User: The target is a BlaI/MecI/CopY family transcriptional regulator from an uncultured Acetatifactor species: MKGKHQLTKTEYEIMCLLWQHPGRIKTKEVLGKMNLSGKNWKRQTLNTLLYRLDQKQLVERTHAYVESIASKERLLQLQTQDMLDDLYGGEYLNFIAALTKNTSIENILDECNVPQSLMLN

The starting nanobody, numbered sequentially along its chain, is: QVQLVESGGGLVQAGGSLRLSCAASGITFSTYSMGWYRQAPGKERELVAGINSNTGSTYYADSVKGRFTISRDNAKNTVYLQMNSLKPEDTAVYYCAAHSPGSVFPAYWGQGTQVTVSS

Predicted starting complex, target first:
């Protein structure tokens, strides 16, 4: 795996809990909710996962609390950029060609009237 | 049709006890982890107690630890919350929730039962 911001299913489940909770949440409550989902975790297991999410700059951890610092939309943006970089070498035109199943990408750009500066970003 | 039906709420004096029950139908109860949540006016719904379907291990919020006990009876498809040494701050609507296997969010909620603790 993959892109710098790819998450395991478990890491994504943690982020979903954080996105639905207003403000910061106690780490103990996160552990309780994960264990109600059928996990059987000790605190150390959750701490390892929160460390990984922190290294990806998705959460902030403060004394017994955790909070998301990236929205779901921001995470999707980061993952999309990872995919572009990893699979298409950062080349937007190659990505658009694959998405549209169209080898004549210049026709798509002309018909959509898309400025080249937007496509090069 | 899945239903979770809470009962046992009511008015009680501080220091008293109540026992909440939640009867489940329409699910394979033994495979669901069960939680009790509460919501006081103007506050967010919080997980108060939980019991894991596999291990029977329990979770308690710090505010209720030592006073509340969650238990389940799979033969009766029922989860219980024994609430002892009740305080006015325990006043809330208490909700039963069923957590489907492999999901971090409750799949089903009960309608709630009011608990009011007077000083």
């Amino acid at each position: 795996m993959k892109g710098k911001h790819q998450l395991t299913k478990t890491e994504y489940e943690i982020m979903c809990l954080l996105w639905q909770h207003p403000g910061r949440i106690k780490t103990k409550e996160v552990l309780g909710k994960m264990n109600l989902s059928g996990k059987n975790w000790k605190r150390q297991t959750l701490n390892t996962l929160l460390y990984r999410l922190d290294q990806k700059q998705l959460v902030e951890r403060t004394h017994a609390y955790v909070e998301s610092i990236a929205s779901k939309e921001r995470l999707l943006q980061l993952q999309t950029q990872d995919m572009l970089d990893d699979l298409y070498g950062g080349e937007y035109l190659n990505f658009i060609a694959a998405l549209t199943k169209n080898t004549s990408i210049e026709n798509i750009l002309d018909e959509c009237n898309v400025p080249q500066s937007l496509m090069l970003n | 049709q899945v239903q979770l039906v809470e009962s046992g709420g009511g008015l009680v004096q501080a220091g008293g006890s109540l026992r909440l029950s939640c009867a489940a139908s329409g699910i394979t109860f033994s495979t669901y982890s069960m939680g009790w949540y509460r919501q006081a006016p103007g506050k967010e719904r919080e997980l108060v107690a939980g019991i894991n379907s596999n291990t029977g291990s329990t979770y308690y919020a710090d505010s209720v630890k030592g006073r509340f006990t969650i238990s389940r009876d799979n033969a009766k498809n029922t989860v219980y919350l024994q609430m002892n040494s009740l305080k006015p701050e325990d006043t809330a609507v208490y909700y039963c929730a069923a957590h489907s296997p492999g999901s971090v969010f409750p799949a089903y909620w009960g309608q709630g039962t009011q608990v009011t603790v007077s000083s």

Where does it sit?

Reply: On a mostly helical patch of the target. The binder's CDR3 lies against target E13, C16, L17, Q20, M34 and S37, while CDR1, CDR2 and nearby framework meet the target stretch from K28 to L36. All structures and binding outcomes here come from computed models of the complex, not from measurements.

User: What does S33T+V104Y do to the binder?

Reply: S33 in CDR1 rests on target L36 and hydrogen-bonds to its backbone; V104 in CDR3 touches target E13, L17, M34 and S37. Predicted binding is greatly improved, making this the current lead. The nanobody shifts, and T33 keeps only the packing. Y104 covers target L17, M34 and S37, its backbone bonding to Q20. Binder Y37 gains a hydrogen bond to target K33, and binder N52 trades the backbone of target N35 for those of L36 and S37. The larger ring may fill this partly hydrophobic patch better, though the substitutions share the credit.

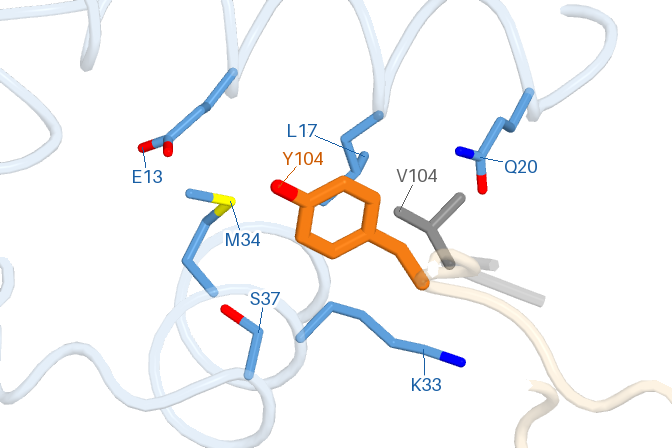
V104Y beside target L17, Q20, M34 and S37, with the old binder laid onto the new pose (old side chain gray, new orange, target blue). In every panel, a dashed line is a polar contact in that particular model; the text follows the consensus of the predictions, so the two can differ.

User: What about S103N+A107Q?

Reply: Both are in CDR3, where S103 grazes target Q20 and A107 has no lasting contact. The pair comes out ahead in the prediction and is carried forward. N103 still only grazes Q20 and Q107 stays clear of the target, so contacts don't explain the gain.

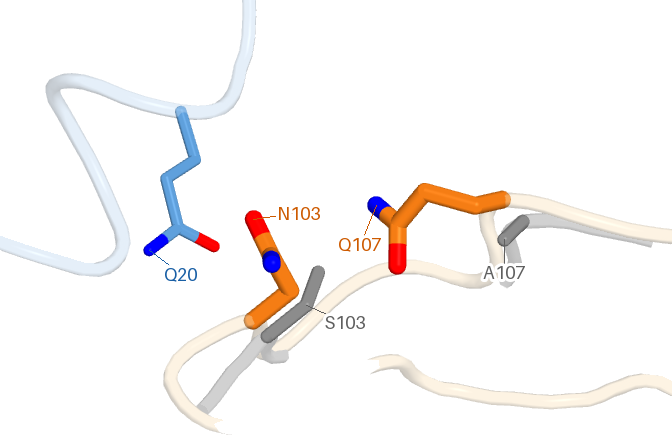
S103N+A107Q with target Q20.

User: And N52S?

Reply: N52 in CDR2 hydrogen-bonds to the target backbone at L36 and S37. Predicted binding is sharply reduced. S52 holds no steady contact, probably because serine is too short to reach where the amide did.

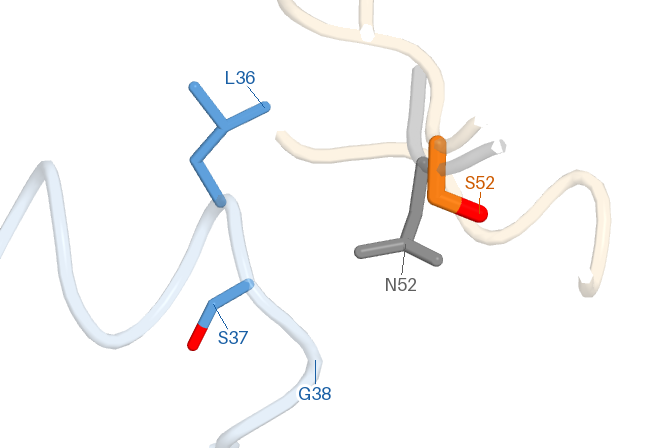
N52S near target L36, S37 and G38.

User: How does S57G+Y104H fare?

Reply: S57 in CDR2 brushes target G38. Y104 now lies against target C16, L17, M34 and S37, with its backbone bond to Q20. The calculation strongly disfavors the pair and yields no reliable placement. A smaller, more polar ring may suit the patch poorly, or glycine may loosen CDR2.

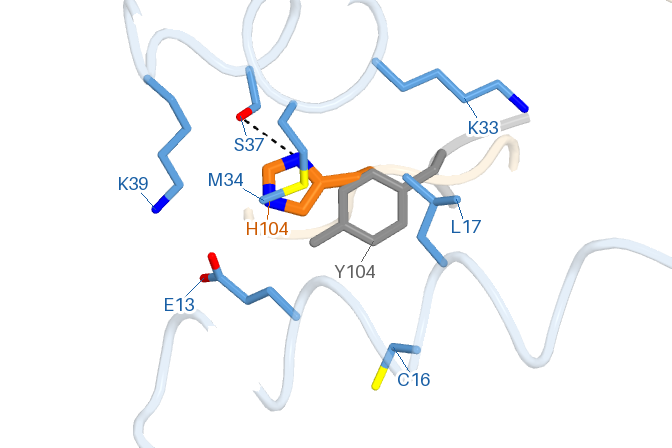
Y104H among target C16, L17, M34 and S37.

User: What happens with N103H+Y104L?

Reply: N103 skims target Q20, beside Y104 on the L17 and M34 patch. This round falls far behind in the prediction. The binder moves: H103 brushes target S37, and L104 touches E13, L17, M34 and S37 without the Q20 bond. Binder Y37 also loses target K33. Hydrophobicity alone may not be enough at 104, although histidine could contribute.

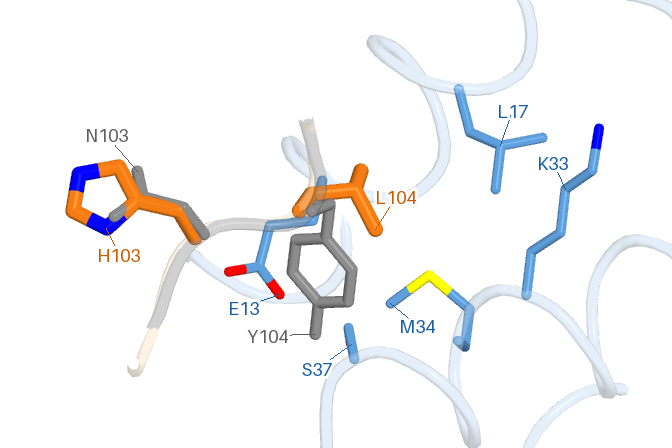
N103H+Y104L near target E13, L17, M34 and S37, with the old binder laid onto the new pose.

User: What does Y59I do?

Reply: Y59 in CDR2 lies across target G32, N35 and L36. Isoleucine is expected to reduce affinity greatly, and the model cannot place the binder with confidence. Glycine leaves a flat spot on the target helix, which a ring plausibly covers better than a branched chain.

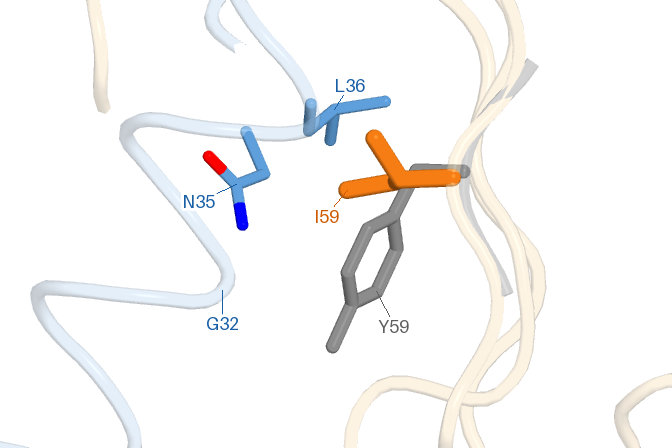
Y59I by target G32, N35 and L36, with the variant laid onto the earlier pose.

User: And N103D+Y104A?

Reply: N103 has only its faint contact with target Q20, while Y104 spans C16, L17, M34 and S37. Predicted binding drops steeply, with no dependable arrangement. Alanine removes the entire ring, a likely cost, but the added negative charge cannot be judged separately.

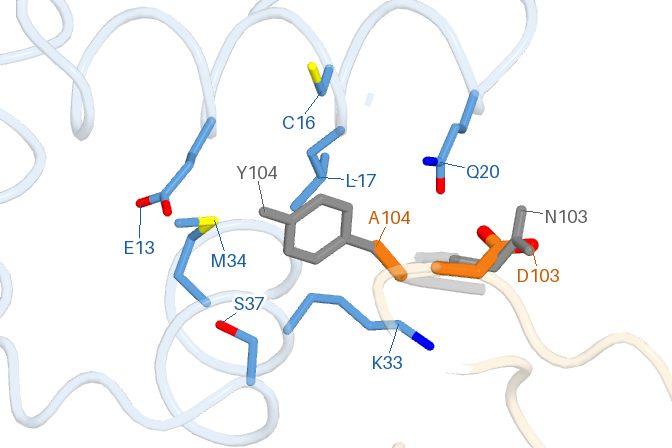
N103D+Y104A near target L17, Q20 and M34, with the variant laid onto the earlier pose.

User: How about Y104F+F105N?

Reply: Next to Y104 on its patch, F105 nestles among target L17, Q20, H21, I25 and K33. The pair is heavily disfavored by the calculation. F104 retains target L17, M34 and S37, but N105 merely brushes Q20. Binder Y37, N52, G102 and position 104 each lose a hydrogen bond. A small amide probably cannot replace the ring's packing, though the missing hydroxyl may matter too.

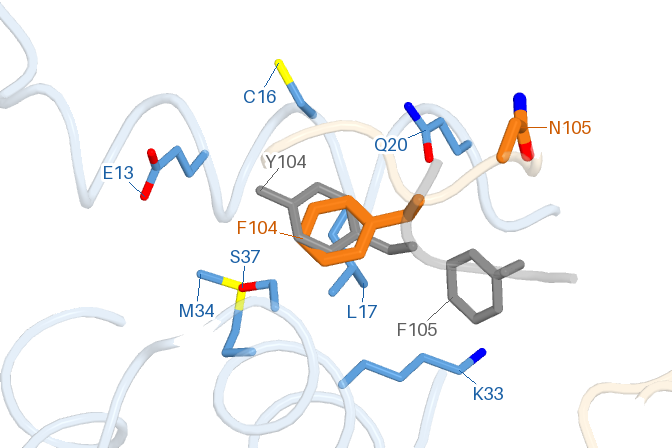
Y104F+F105N with target L17, Q20, K33 and M34.

User: What comes of S57E+P106E?

Reply: S57 lightly touches target G38, and P106 in CDR3 lightly touches target K33. The pair comes out far behind in the prediction, without a trustworthy pose. Such marginal contacts explain little; losing proline may relax the loop, or the new charges may be poorly accommodated.

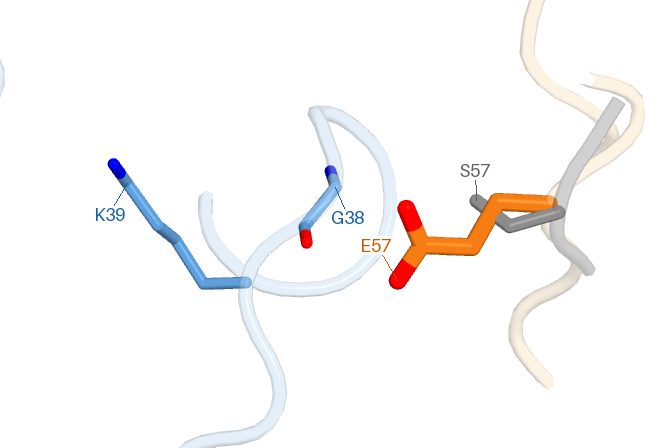
S57E near target G38 and K39, with the variant laid onto the earlier pose.

User: What about H99T?

Reply: H99 in CDR3 just reaches target K33 and L36. Threonine is expected to enhance affinity, and this becomes the current lead. T99 has no steady target contact, but Y104's backbone gains a bond to target K33. Meanwhile binder L47 leaves target L36, and N52 loses its bond to target S37. The smaller residue may let CDR3 settle more comfortably.

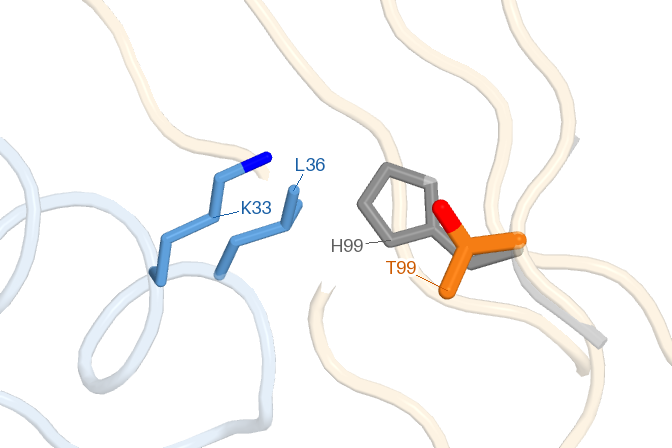
H99T beside target K33 and L36.

User: And Y104F+F105Y?

Reply: Y104 covers the target's M34 patch and bonds through its backbone to Q20 and K33; F105 sits against target L17, H21 and I25. Predicted binding is much reduced, and the placement becomes uncertain. Both residues remain aromatic, so the hydroxyl's position seems to matter: it may be useful at 104, unwelcome at 105, or both.

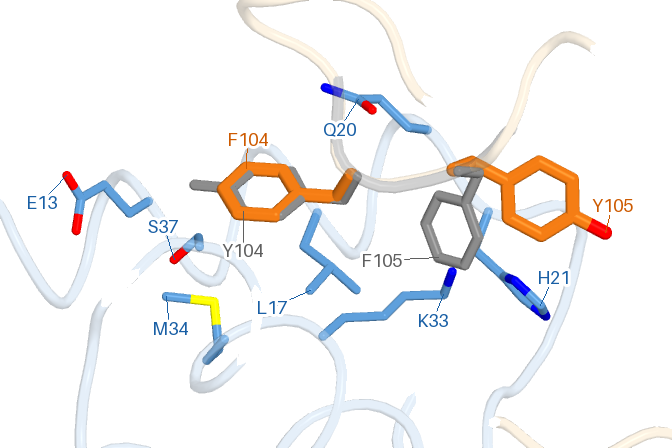
Y104F+F105Y among target L17, Q20, H21, K33 and M34.

User: How does N52V+Y104L do?

Reply: N52 bonds to the backbone of target L36, and Y104 rests on C16, L17, M34 and S37. The calculation strongly disfavors this round and settles on no convincing complex. Valine's side chain cannot hydrogen-bond and leucine lacks the ring, so either could be responsible.

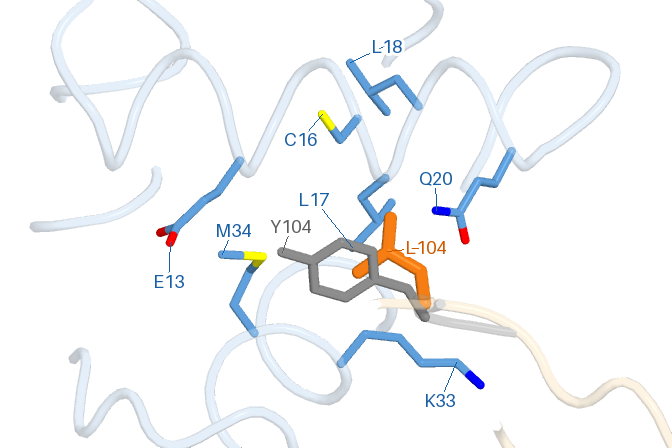
Y104L near target C16, L17 and M34, with the variant laid onto the earlier pose.

User: What does Y104V+F105T give?

Reply: These two rings flank target L17 and between them reach M34, H21 and I25. A large reduction in affinity is expected. The binder shifts, with V104 on target E13, M34 and S37, and T105 on Q20 alone. Neither covers L17, which suggests lost hydrophobic packing. Binder E44 also loses a salt bridge to target K26.

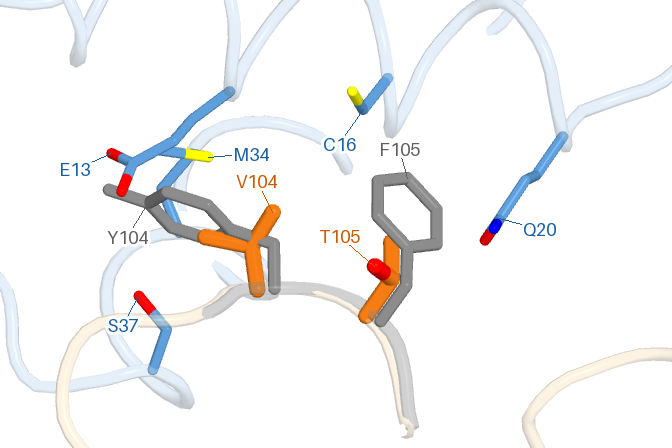
Y104V+F105T by target E13, Q20, M34 and S37, with the old binder laid onto the new pose.

User: And N52V+N103S?

Reply: N52 holds the backbone of target L36, while N103 skims target Q20. Predicted binding is reduced. V52 only grazes L36, although S103 gains a hydrogen bond to Q20 and binder L47 and Y104 add packing. Those gains apparently fail to make up for the lost amide, consistent with N52S.

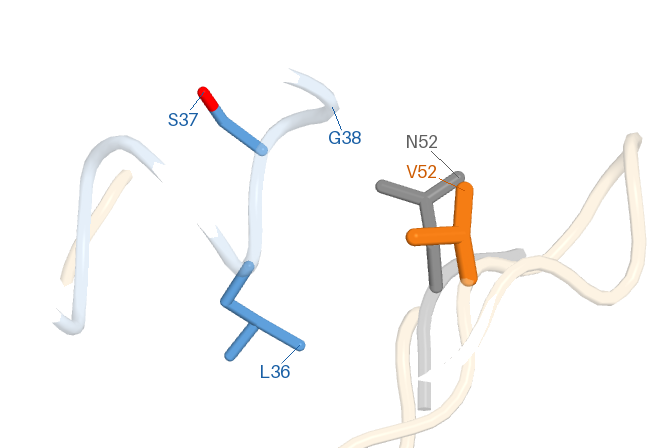
N52V near target L36, S37 and G38.

User: What about Y59L+N103G?

Reply: Y59 lies on target G32 and L36, and N103 is at the edge of target Q20. The pair comes out behind in the prediction. Both replacements keep those contacts, while the framework swaps salt bridges, losing E44 to target K26 and gaining D62 to target K28. Leucine may cover the helix less well than a ring, or glycine may make CDR3 too flexible.

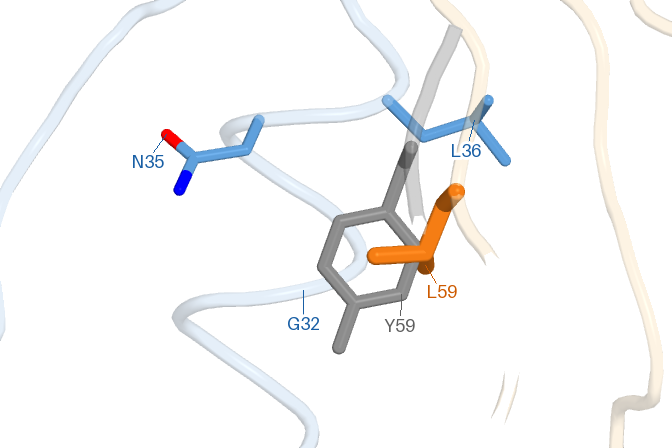
Y59L with target G32, N35 and L36.

User: How does T33S+Y104V fare?

Reply: T33 leans on target L36, and Y104 spans the L17 and M34 patch. Restoring both starting residues greatly reduces predicted binding and leaves the pose unresolved. This supports the first round's result without separating the two positions.

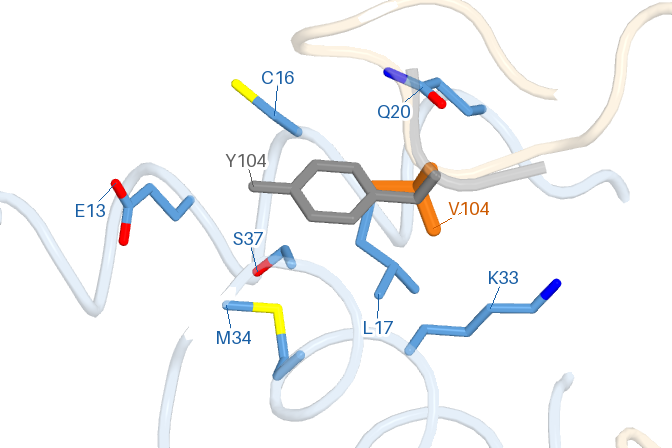
Y104V near target L17, Q20 and M34, with the variant laid onto the earlier pose.

User: And N103I?

Reply: N103 makes only glancing contact with target Q20. Isoleucine is strongly disfavored by the calculation. It packs against Q20 and binder N52 regains its bond to target S37, yet the salt bridge from binder E44 to target K26 disappears. Contacts explain this poorly; a branched, greasy residue may be awkward in this part of the loop.

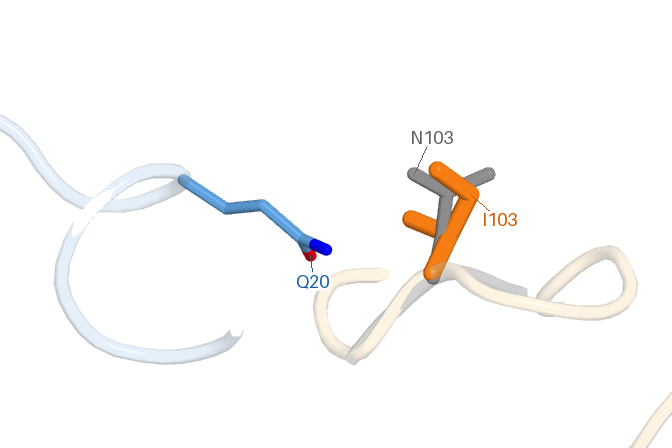
N103I beside target Q20.

User: Which design is best overall?

Reply: The current lead, S33T+H99T+S103N+V104Y+A107Q, which is far ahead of the start in predicted binding and has a confidently modeled interface: QVQLVESGGGLVQAGGSLRLSCAASGITFSTYTMGWYRQAPGKERELVAGINSNTGSTYYADSVKGRFTISRDNAKNTVYLQMNSLKPEDTAVYYCAATSPGNYFPQYWGQGTQVTVSS

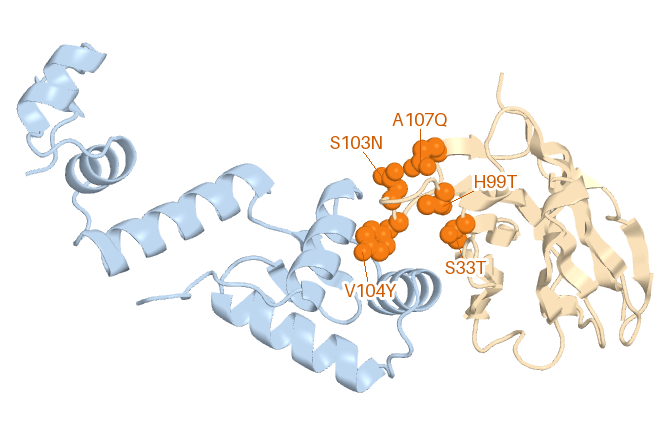
The final complex, with the target pale blue, the binder pale orange and side chains that differ from the start as orange spheres.

User: So what does this target want from a binder?

Reply: The predictions favor two aromatic residues in CDR3: Y104 over target C16, L17, M34 and S37, and F105 against target L17, Q20, H21, I25 and K33. Every replacement of that pair's residues falls far behind, though always in rounds with two substitutions. Around target L36, the models prefer N52's amide for the backbone and Y59's ring for the surface by G32, with T33 packing alongside. Binder Y37 and E44 add polar links to target K33 and K26, and the backbone at binder 102 and 104 bonds to target Q20.

At the margins, the calculation favors threonine over histidine at 99, and N103 together with Q107. It argues against shrinking the CDR3 rings or moving the hydroxyl between them, and against serine or valine at 52, aliphatic residues at 59, isoleucine at 103, and paired glutamates at 57 and 106.